# Tuning a minibinder against a Roseobacteraceae response regulatory domain

The target is a response regulatory domain-containing protein from Roseobacteraceae: MTIKILHLDDDPDILEIGRMALELNGVFDILQCMSGSEAVEAAKSFRPHVMLLDMMLPGTTGISVVEDLRRVPGLSQTPVIFMTARVQKDEVEKLMESGAAGVIPKPFDPVTLGGTILDILDQTAGEDTLAQAAGPS

The starting design is a 79-residue helical minibinder: MSLFKKLMEGNKPAYEEFRDLYSKYNAKTKESAIKFLAELFGNEEIYEKLRKMSEKELIRFAGKMFRKLEEFIIRYLNQ

Predicted complex (target, then binder):
């Protein structure tokens, strides 16, 4: 079973480096987008298991794109991992409080990127009951 | 801090070190590709992953990584 990743970054070099890094694991199916609108549209049919989103996008932010993605039917609970150069503790805490499954600092390590994503997904799967209970009451 | 991370952060001395590294190892064999990548990423986990890769995979990965980072460096220097 492959894990479907929607990967959003406006830099084509970062996208290619990310694809190369994720291919080392051999367990991912990767759809890459360069804009938030492209990502929202693609997510409707791709149905990702995890969304890997750059925080710094032209004219918007990763947080705004998440708001749009979570309005797509079936994606409201899909794990979101932000990639950001701003990793001060309070900023990371705000992202986690907003419901992010994890935060990966930029620049990322191509050797460990896929493993980090898998670790985050394992921890999120162990917390599914709590996250679902917080959503529906 | 790894040479890869220094490059991605725009560390100018790292750009010269990177070009010297690829010239030194050339990455045309399994052994030289491993040496190039291990020094570039500076991460102990990478040795185990690299040793499991075929020679064809390693040479392809090292070449693609070099090309992408070289393109990144050229774009940065032209700003």
């Amino acid at each position: 079973m492959t894990i479907k990743i929607l990967h959003l970054d406006d830099d084509p070099d970062i996208l290619e480096i990310g694809r190369m890094a994720l291919e080392l694991n051999g367990v991912f199916d990767i759809l890459q987008c360069m804009s938030g609108s492209e990502a929202v549209e693609a997510a409707k049919s791709f149905r990702p298991h995890v969304m890997l989103l750059d925080m710094m996008l032209p004219g918007t932010t990763g947080i705004s794109v998440v708001e749009d993605l979570r309005r797509v039917p079936g994606l409201s609970q899909t794990p979101v991992i932000f990639m950001t150069a701003r990793v001060q503790k309070d900023e990371v805490e705000k992202l986690m409080e907003s419901g992010a499954a994890g935060v990966i600092p930029k620049p990322f390590d191509p050797v460990t990127l896929g493993g980090t994503i898998l670790d985050i997904l394992d921890q999120t799967a162990g917390e599914d009951t709590l996250a679902q209970a917080a959503g529906p009451s | 801090m790894s040479l890869f991370k220094k490059l991605m952060e725009g560390n100018k001395p790292a750009y010269e070190e990177f070009r010297d590294l690829y010239s030194k190892y050339n990455a045309k064999t399994k052994e030289s590709a491993i040496k190039f990548l291990a020094e570039l990423f500076g991460n102990e986990e990478i040795y185990e992953k690299l040793r499991k890769m075929s020679e064809k995979e390693l040479i392809r990965f090292a070449g693609k990584m070099f090309r992408k980072l070289e393109e990144f460096i050229i774009r940065y220097l032209n700003q």

The site on the target has an acidic side (helical D13, E16 and E23), a nonpolar helical surface (I14, I17, M20, A21 and L24), and a mostly nonpolar loop from P107 to V111, which includes D109 and leads into T112. The binder faces it with helices 1, 3, 4 and 5 and nearby loops.

All structures here are modeled, so every effect on binding is a prediction and not a measurement. Each step makes several mutations in the best design so far and is compared with that design.

## Step 1: K to E at position 5, F to L at 41, F to Q at 61, R to H at 75

Predicted binding is much weaker, and the variant has no reliable pose. In the starting design, binder F61 lies against target M20 and L24, while binder R75 forms a salt bridge with target D13. Glutamine is a polar substitute on a greasy surface, and histidine is shorter than arginine and mostly uncharged. Either could contribute.

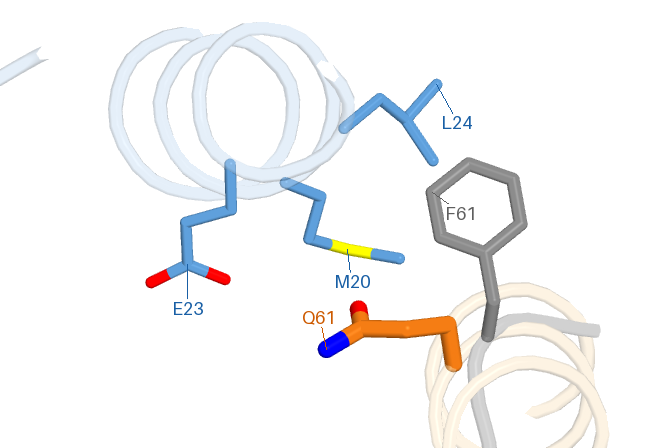
F to Q at position 61 beside target M20, E23 and L24, overlaid on the earlier pose, with the old side chain gray, the new one orange and target residues blue. Here and below, any dashes link polar atoms that lie close in one sampled model; the text goes by what most predictions agree on, which may be fewer bonds.

## Step 2: F to M at position 4, K to Y at 49, K to R at 68

These mutations are predicted to weaken binding sharply, leaving the binder's placement uncertain. Binder F4 loses the ring that rests on target P110, and K49, beside target L24, becomes bulkier. Arginine keeps the charge that K68 offers target D13 and E16, so simple charge loss is not the explanation.

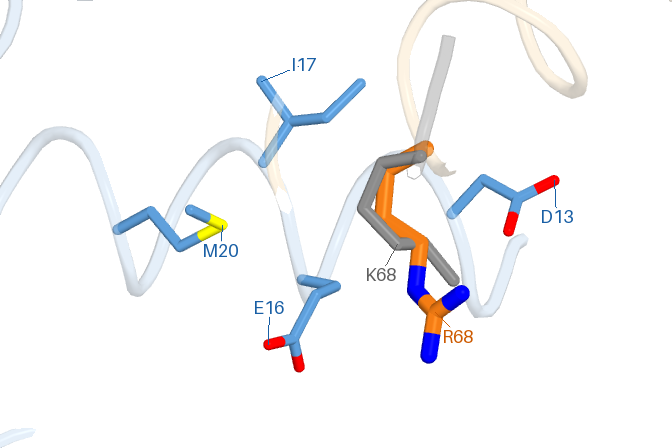
K to R at position 68, with target D13, E16, I17 and M20.

## Step 3: F to Y at position 41, I to Y at 46, L to F at 69

Predicted binding is weaker, with no dependable model of the complex. Binder F41 and I46 both contact target V111 in the starting design, while L69 only grazes target I17. All three replacements are larger, and the tyrosines may crowd the target loop or bury their hydroxyls without partners.

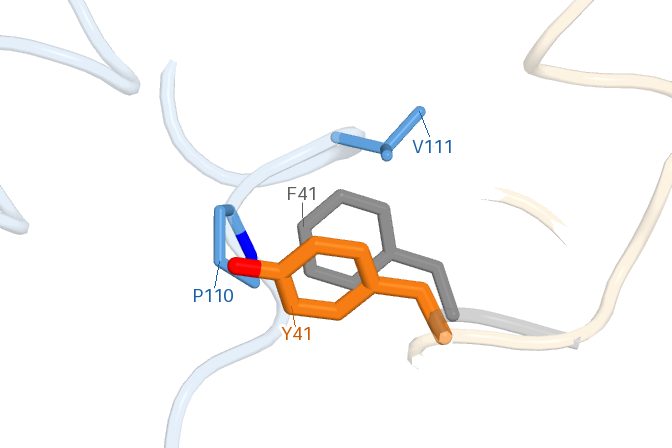
F to Y at position 41 near target P110 and V111, overlaid on the earlier pose.

## Step 4: F to W at position 61, K to F at 64, K to N at 68

This set is predicted to weaken binding, and no clear pose emerges. Binder positions 61 and 64, which flank target M20, both gain bulk. Neutral asparagine also cannot reproduce the salt bridges from K68 to target D13 and E16, so shape and charge are both suspects.

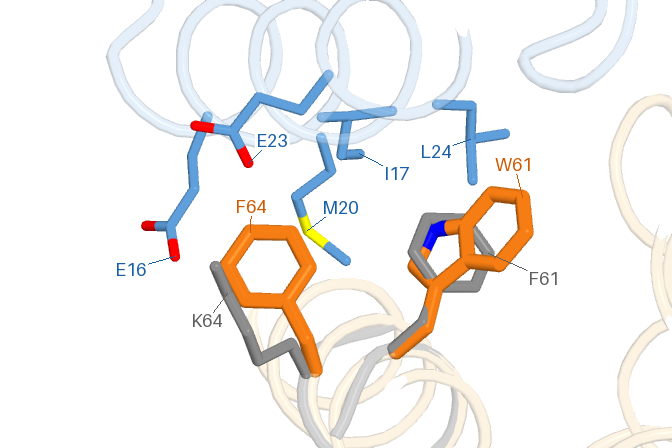
F to W at position 61 and K to F at 64 around target M20, E23 and L24, overlaid on the earlier pose.

## Step 5: M to L at position 53, K to N at 64, R to M at 75

Predicted binding is weaker, and the binder shifts. Its residue 53 moves from target L24 to M20, residue 64 moves from M20 to D13 and I17, and M75 finds no lasting contact in place of the D13 salt bridge. Binder F61 also leaves target L24. Removing two positive charges may loosen helix 5 from the acidic side.

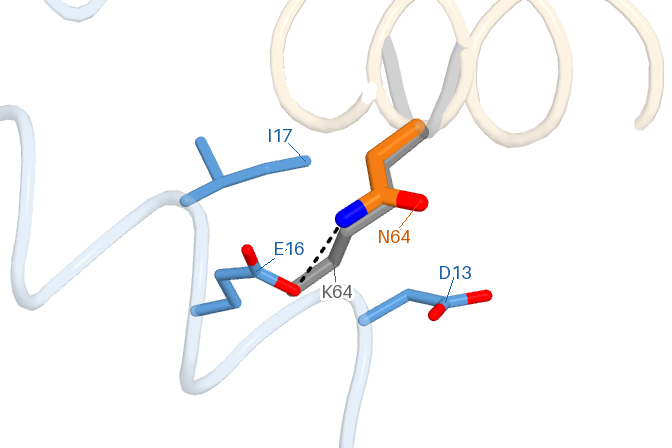
K to N at position 64 with target D13, E16 and I17, the old binder overlaid on the new pose.

## Step 6: F to H at position 4, F to M at 41, F to Y at 61, K to M at 68

The result is much weaker predicted binding and no trustworthy pose. Binder positions 4 and 41 both change where they meet target P110. Methionine at 68 has roughly lysine's reach but no charge for target D13 and E16, which is one plausible cost.

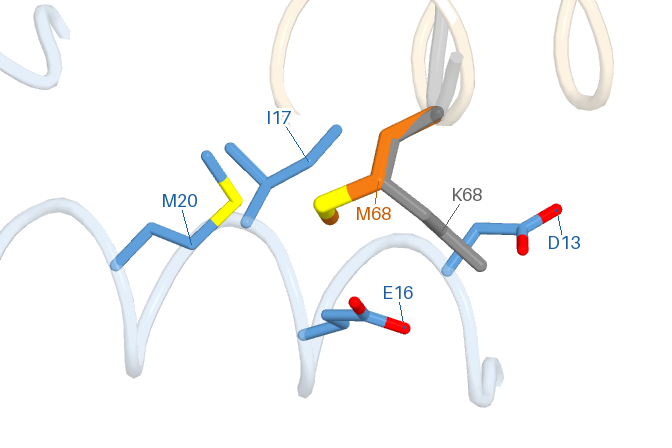
K to M at position 68 near target D13, E16, I17 and M20, overlaid on the earlier pose.

## Step 7: N to H at position 43, M to I at 65, K to E at 68

Predicted binding is weaker, and the binder docks differently. Its H43 keeps the hydrogen bond to target D109 and adds contact with V111. However, E68 now sits on target P107, and I65 only brushes that proline instead of covering M20. Repulsion between E68 and target D13 and E16 could explain the move.

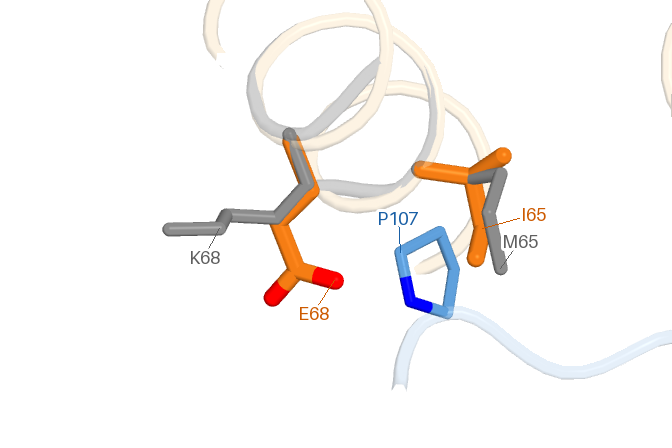
K to E at position 68 and M to I at 65 with target P107, the old binder overlaid on the new pose.

## Step 8: F to L at position 41, E to A at 45, K to R at 64

Predicted binding is essentially unchanged, so the starting design stays. Binder L41 covers target P110 and V111 as phenylalanine did, which suggests it was not the main problem in step 1. Binder R64 keeps target M20 and adds salt bridges to E16 and E23, while A45 gives up only a marginal contact. The contacts don't explain the lack of gain.

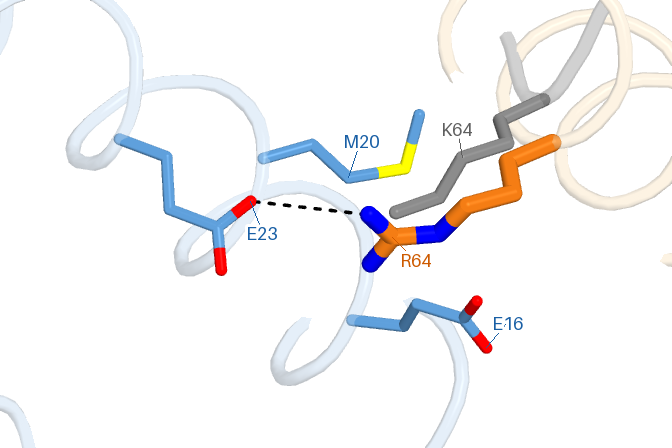
K to R at position 64, with target E16, M20 and E23.

## Step 9: K to H at position 5, N to Q at 43, F to Y at 61

Predicted binding stays about level, and the mutations are not kept. Binder H5 still meets target P107, Q43 holds D109 and touches V111, and Y61 keeps its packing while hydrogen bonding to the M20 backbone. The salt bridge to target E16 passes from binder K68 to K64. Tyrosine at 61 thus looks tolerable, pointing to the other mutations in step 6.

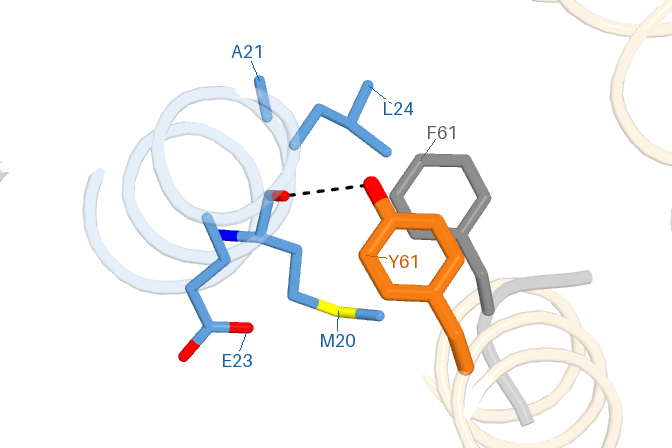
F to Y at position 61, with target M20, A21, E23 and L24.

## Step 10: M to L at position 8, E to F at 45, M to Q at 65

Binding is predicted to be far weaker, and the binder no longer settles into a defined position. Its flexible M8 spans target I17 and P107, which a shorter, branched leucine may not manage. Glutamine at 65 also brings polarity toward target M20, and phenylalanine at 45 adds bulk near the target loop.

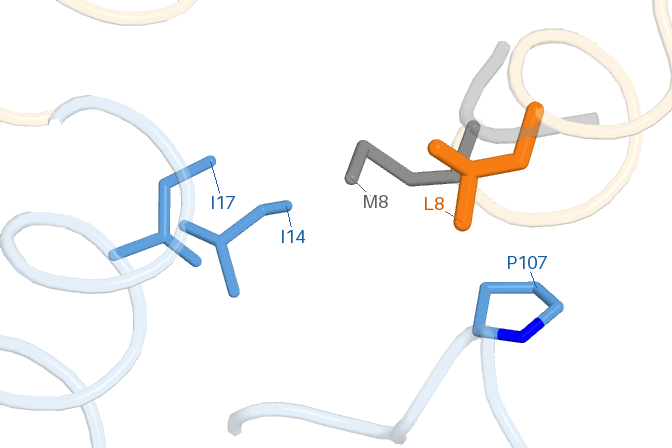
M to L at position 8 near target I14, I17 and P107, overlaid on the earlier pose.

## Step 11: K to D at position 5, F to I at 41, K to A at 68

These changes are predicted to weaken binding greatly, with no credible pose. Alanine removes both the packing and the charge that binder K68 supplies to target D13 and E16. Aspartate shortens the side chain lying on target P107 and, like glutamate in step 1, adds negative charge facing an acidic target.

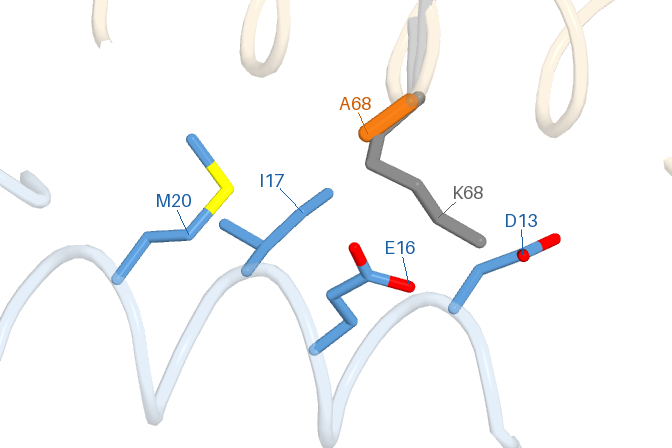
K to A at position 68 near target D13, E16, I17 and M20, overlaid on the earlier pose.

## Step 12: Y to R at position 47, M to I at 53, K to R at 64

Predicted binding is stronger, and this becomes the best design so far. Binder I53 keeps the contact with target L24. Binder R64 lies on target M20 and forms a salt bridge with E23, despite the like charge of target R19 nearby. R47 has no lasting target contact, but binder L50 on the same helix now reaches target V111.

Arginine at 64 brought no net gain in step 8, so the benefit may depend on the mutations that accompany it.

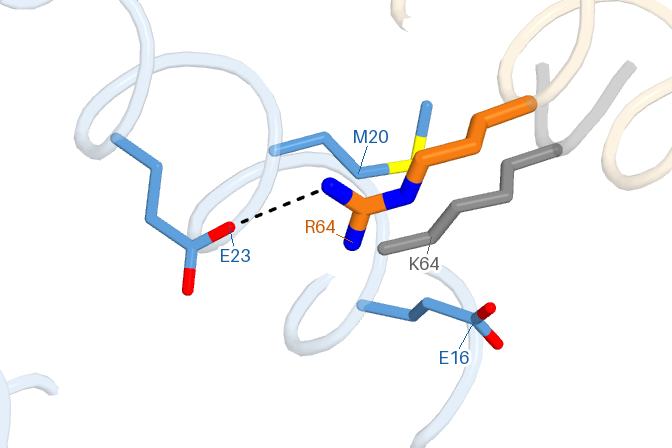
K to R at position 64, with target E16, M20 and E23.

## Step 13: M to P at position 8, E to N at 9, F to H at 41

Predicted binding is much weaker, and the docking becomes uncertain. Proline probably distorts binder helix 1 while removing methionine's contact with target I17 and P107. Histidine at 41 puts a polar ring against nonpolar target P110 and V111. Binder E9 had little contact to lose.

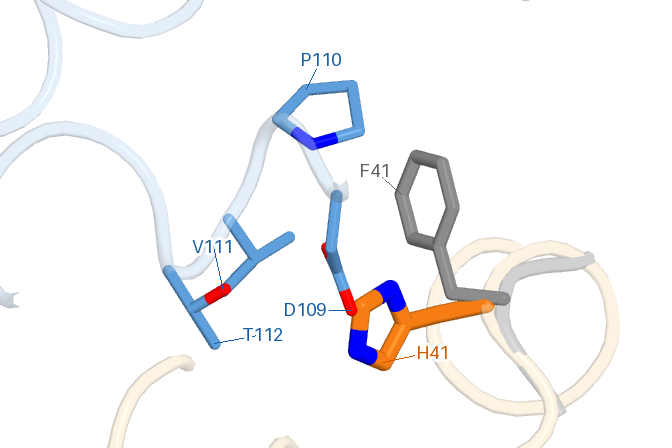
F to H at position 41 near target D109, P110, V111 and T112, overlaid on the earlier pose.

## Step 14: F to N at position 4, E to K at 9, R to M at 64

This combination is predicted to weaken binding severely and gives no reliable pose. Small, polar asparagine is an unlikely substitute for binder F4, which now touches target I17 as well as P110. Methionine at 64 could still cover target M20 but cannot form the salt bridge with E23.

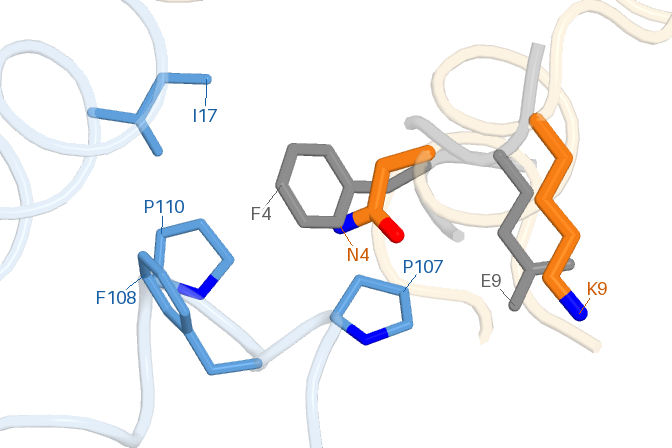
F to N at position 4 and E to K at 9 near target I17, P107, F108 and P110, overlaid on the earlier pose.

## Step 15: M to R at position 8, I to V at 46, L to I at 50, F to Y at 72

Predicted binding falls a long way, with no convincing placement. Arginine brings a charge to where binder M8 meets nonpolar target I17 and P107. Binder positions 46 and 50 are both reshaped against target V111, and position 72 gains a hydroxyl near target D13. Any of these could contribute.

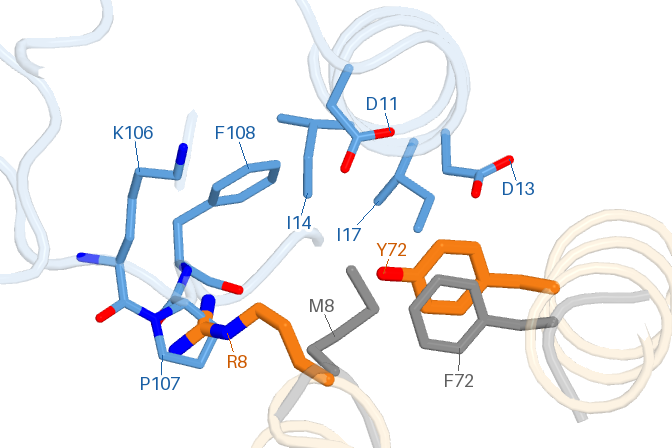
M to R at position 8 and F to Y at 72 near target D13, I17 and P107, overlaid on the earlier pose.

## Step 16: F to Y at position 4, F to L at 18, F to L at 41, M to L at 65

These mutations are predicted to strengthen binding, and all four are carried forward. Binder Y4 keeps a ring on target P110 and adds a hydrogen bond to the F108 backbone, though its I17 contact goes. L41 retains target P110 and V111. L65 keeps target M20 but leaves P110, which binder F61 now reaches, and L18 stays off the interface.

The new hydrogen bond is an attractive explanation, since tyrosine adds it without giving up the six-membered ring, but this step does not isolate it.

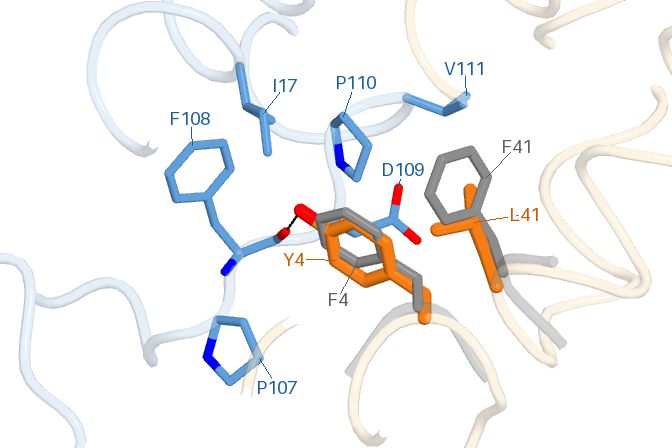
F to Y at position 4 and F to L at 41, with target P107, F108, P110 and V111.

## Step 17: K to R at position 6, F to I at 72, I to L at 74

Predicted binding is stronger, making this the best design so far. Binder I72 rests against target D13 as phenylalanine did, and neither R6 nor L74 holds a target contact. Target M20 is now touched by binder K68 in place of L65. These contacts don't clearly explain the gain, which may involve subtle repacking of helix 5.

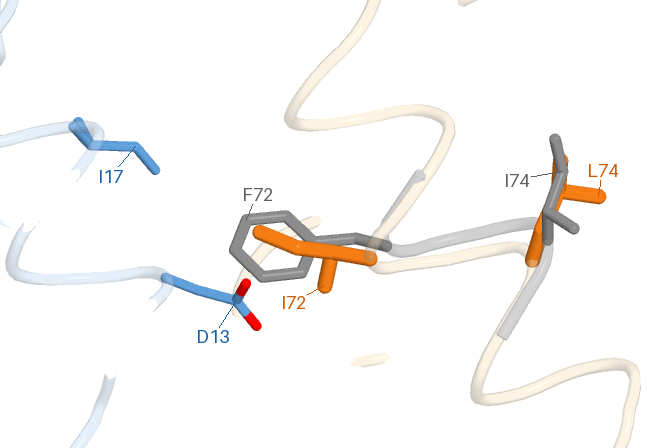
F to I at position 72 and I to L at 74, with target D13 and I17.

## Step 18: I to L at position 46, R to P at 64, I to R at 72

Predicted binding is much weaker, and no dependable pose remains. Proline at 64 removes the salt bridge to target E23 and probably kinks binder helix 5. That could mask any effect of leucine beside target V111 or of arginine beside target D13.

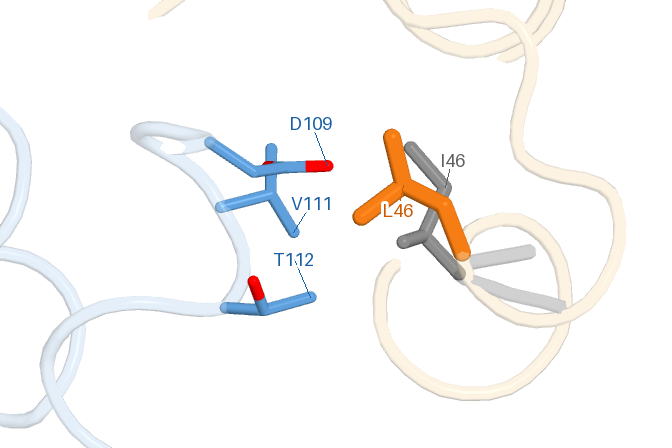
I to L at position 46 near target D109, V111 and T112, overlaid on the earlier pose.

## What this target wants from a binder

The best design overall carries the mutations from steps 12, 16 and 17. Its modeled interface is well defined, and its predicted binding is much stronger than that of the starting design.

Its sequence is: MSLYKRLMEGNKPAYEELRDLYSKYNAKTKESAIKFLAELLGNEEIREKLRKISEKELIRFAGRLFRKLEEIILRYLNQ

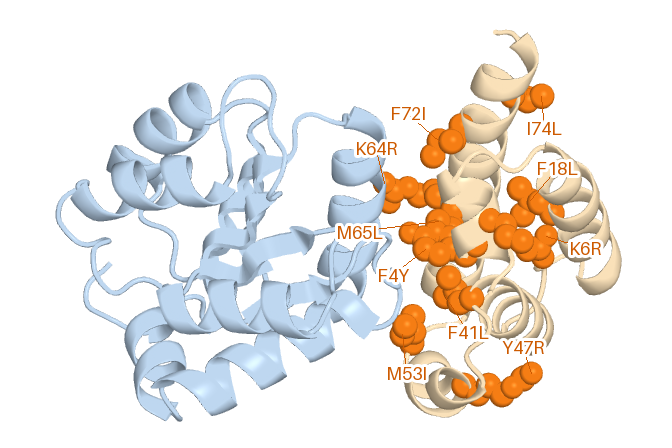
The final complex, with the target pale blue, the binder pale orange and side chains that differ from the start as orange spheres.

The predictions favor nonpolar packing across the target's loop and helix, although mutations always came in groups, so each preference is an inference. At the loop, binder Y4 covers target P110 and hydrogen bonds to the F108 backbone, K5 lies on P107, and M8 spans P107 and I17. Binder L41, I46 and L50 gather around target V111, with leucine or phenylalanine suiting position 41. An aromatic ring at binder position 61 links target M20 and L24 to the loop, supported by I53 on L24 and L65 on P110.

On the acidic side, the predictions favor long, positive side chains on binder helix 5: R64 for target E23, K68 for D13 and E16, and R75 for D13, with I72 packed alongside. Every variant that replaces K68 has weaker predicted binding, even the one with arginine, as does every variant that replaces M8 or I46. Binder E71 still sits near the like charges of target D13 and E16, and no step tests it.

The predictions argue against removing or reversing those positive charges, placing acidic residues at binder position 5, putting small or polar groups in place of the nonpolar contacts, and introducing proline into the binding helices.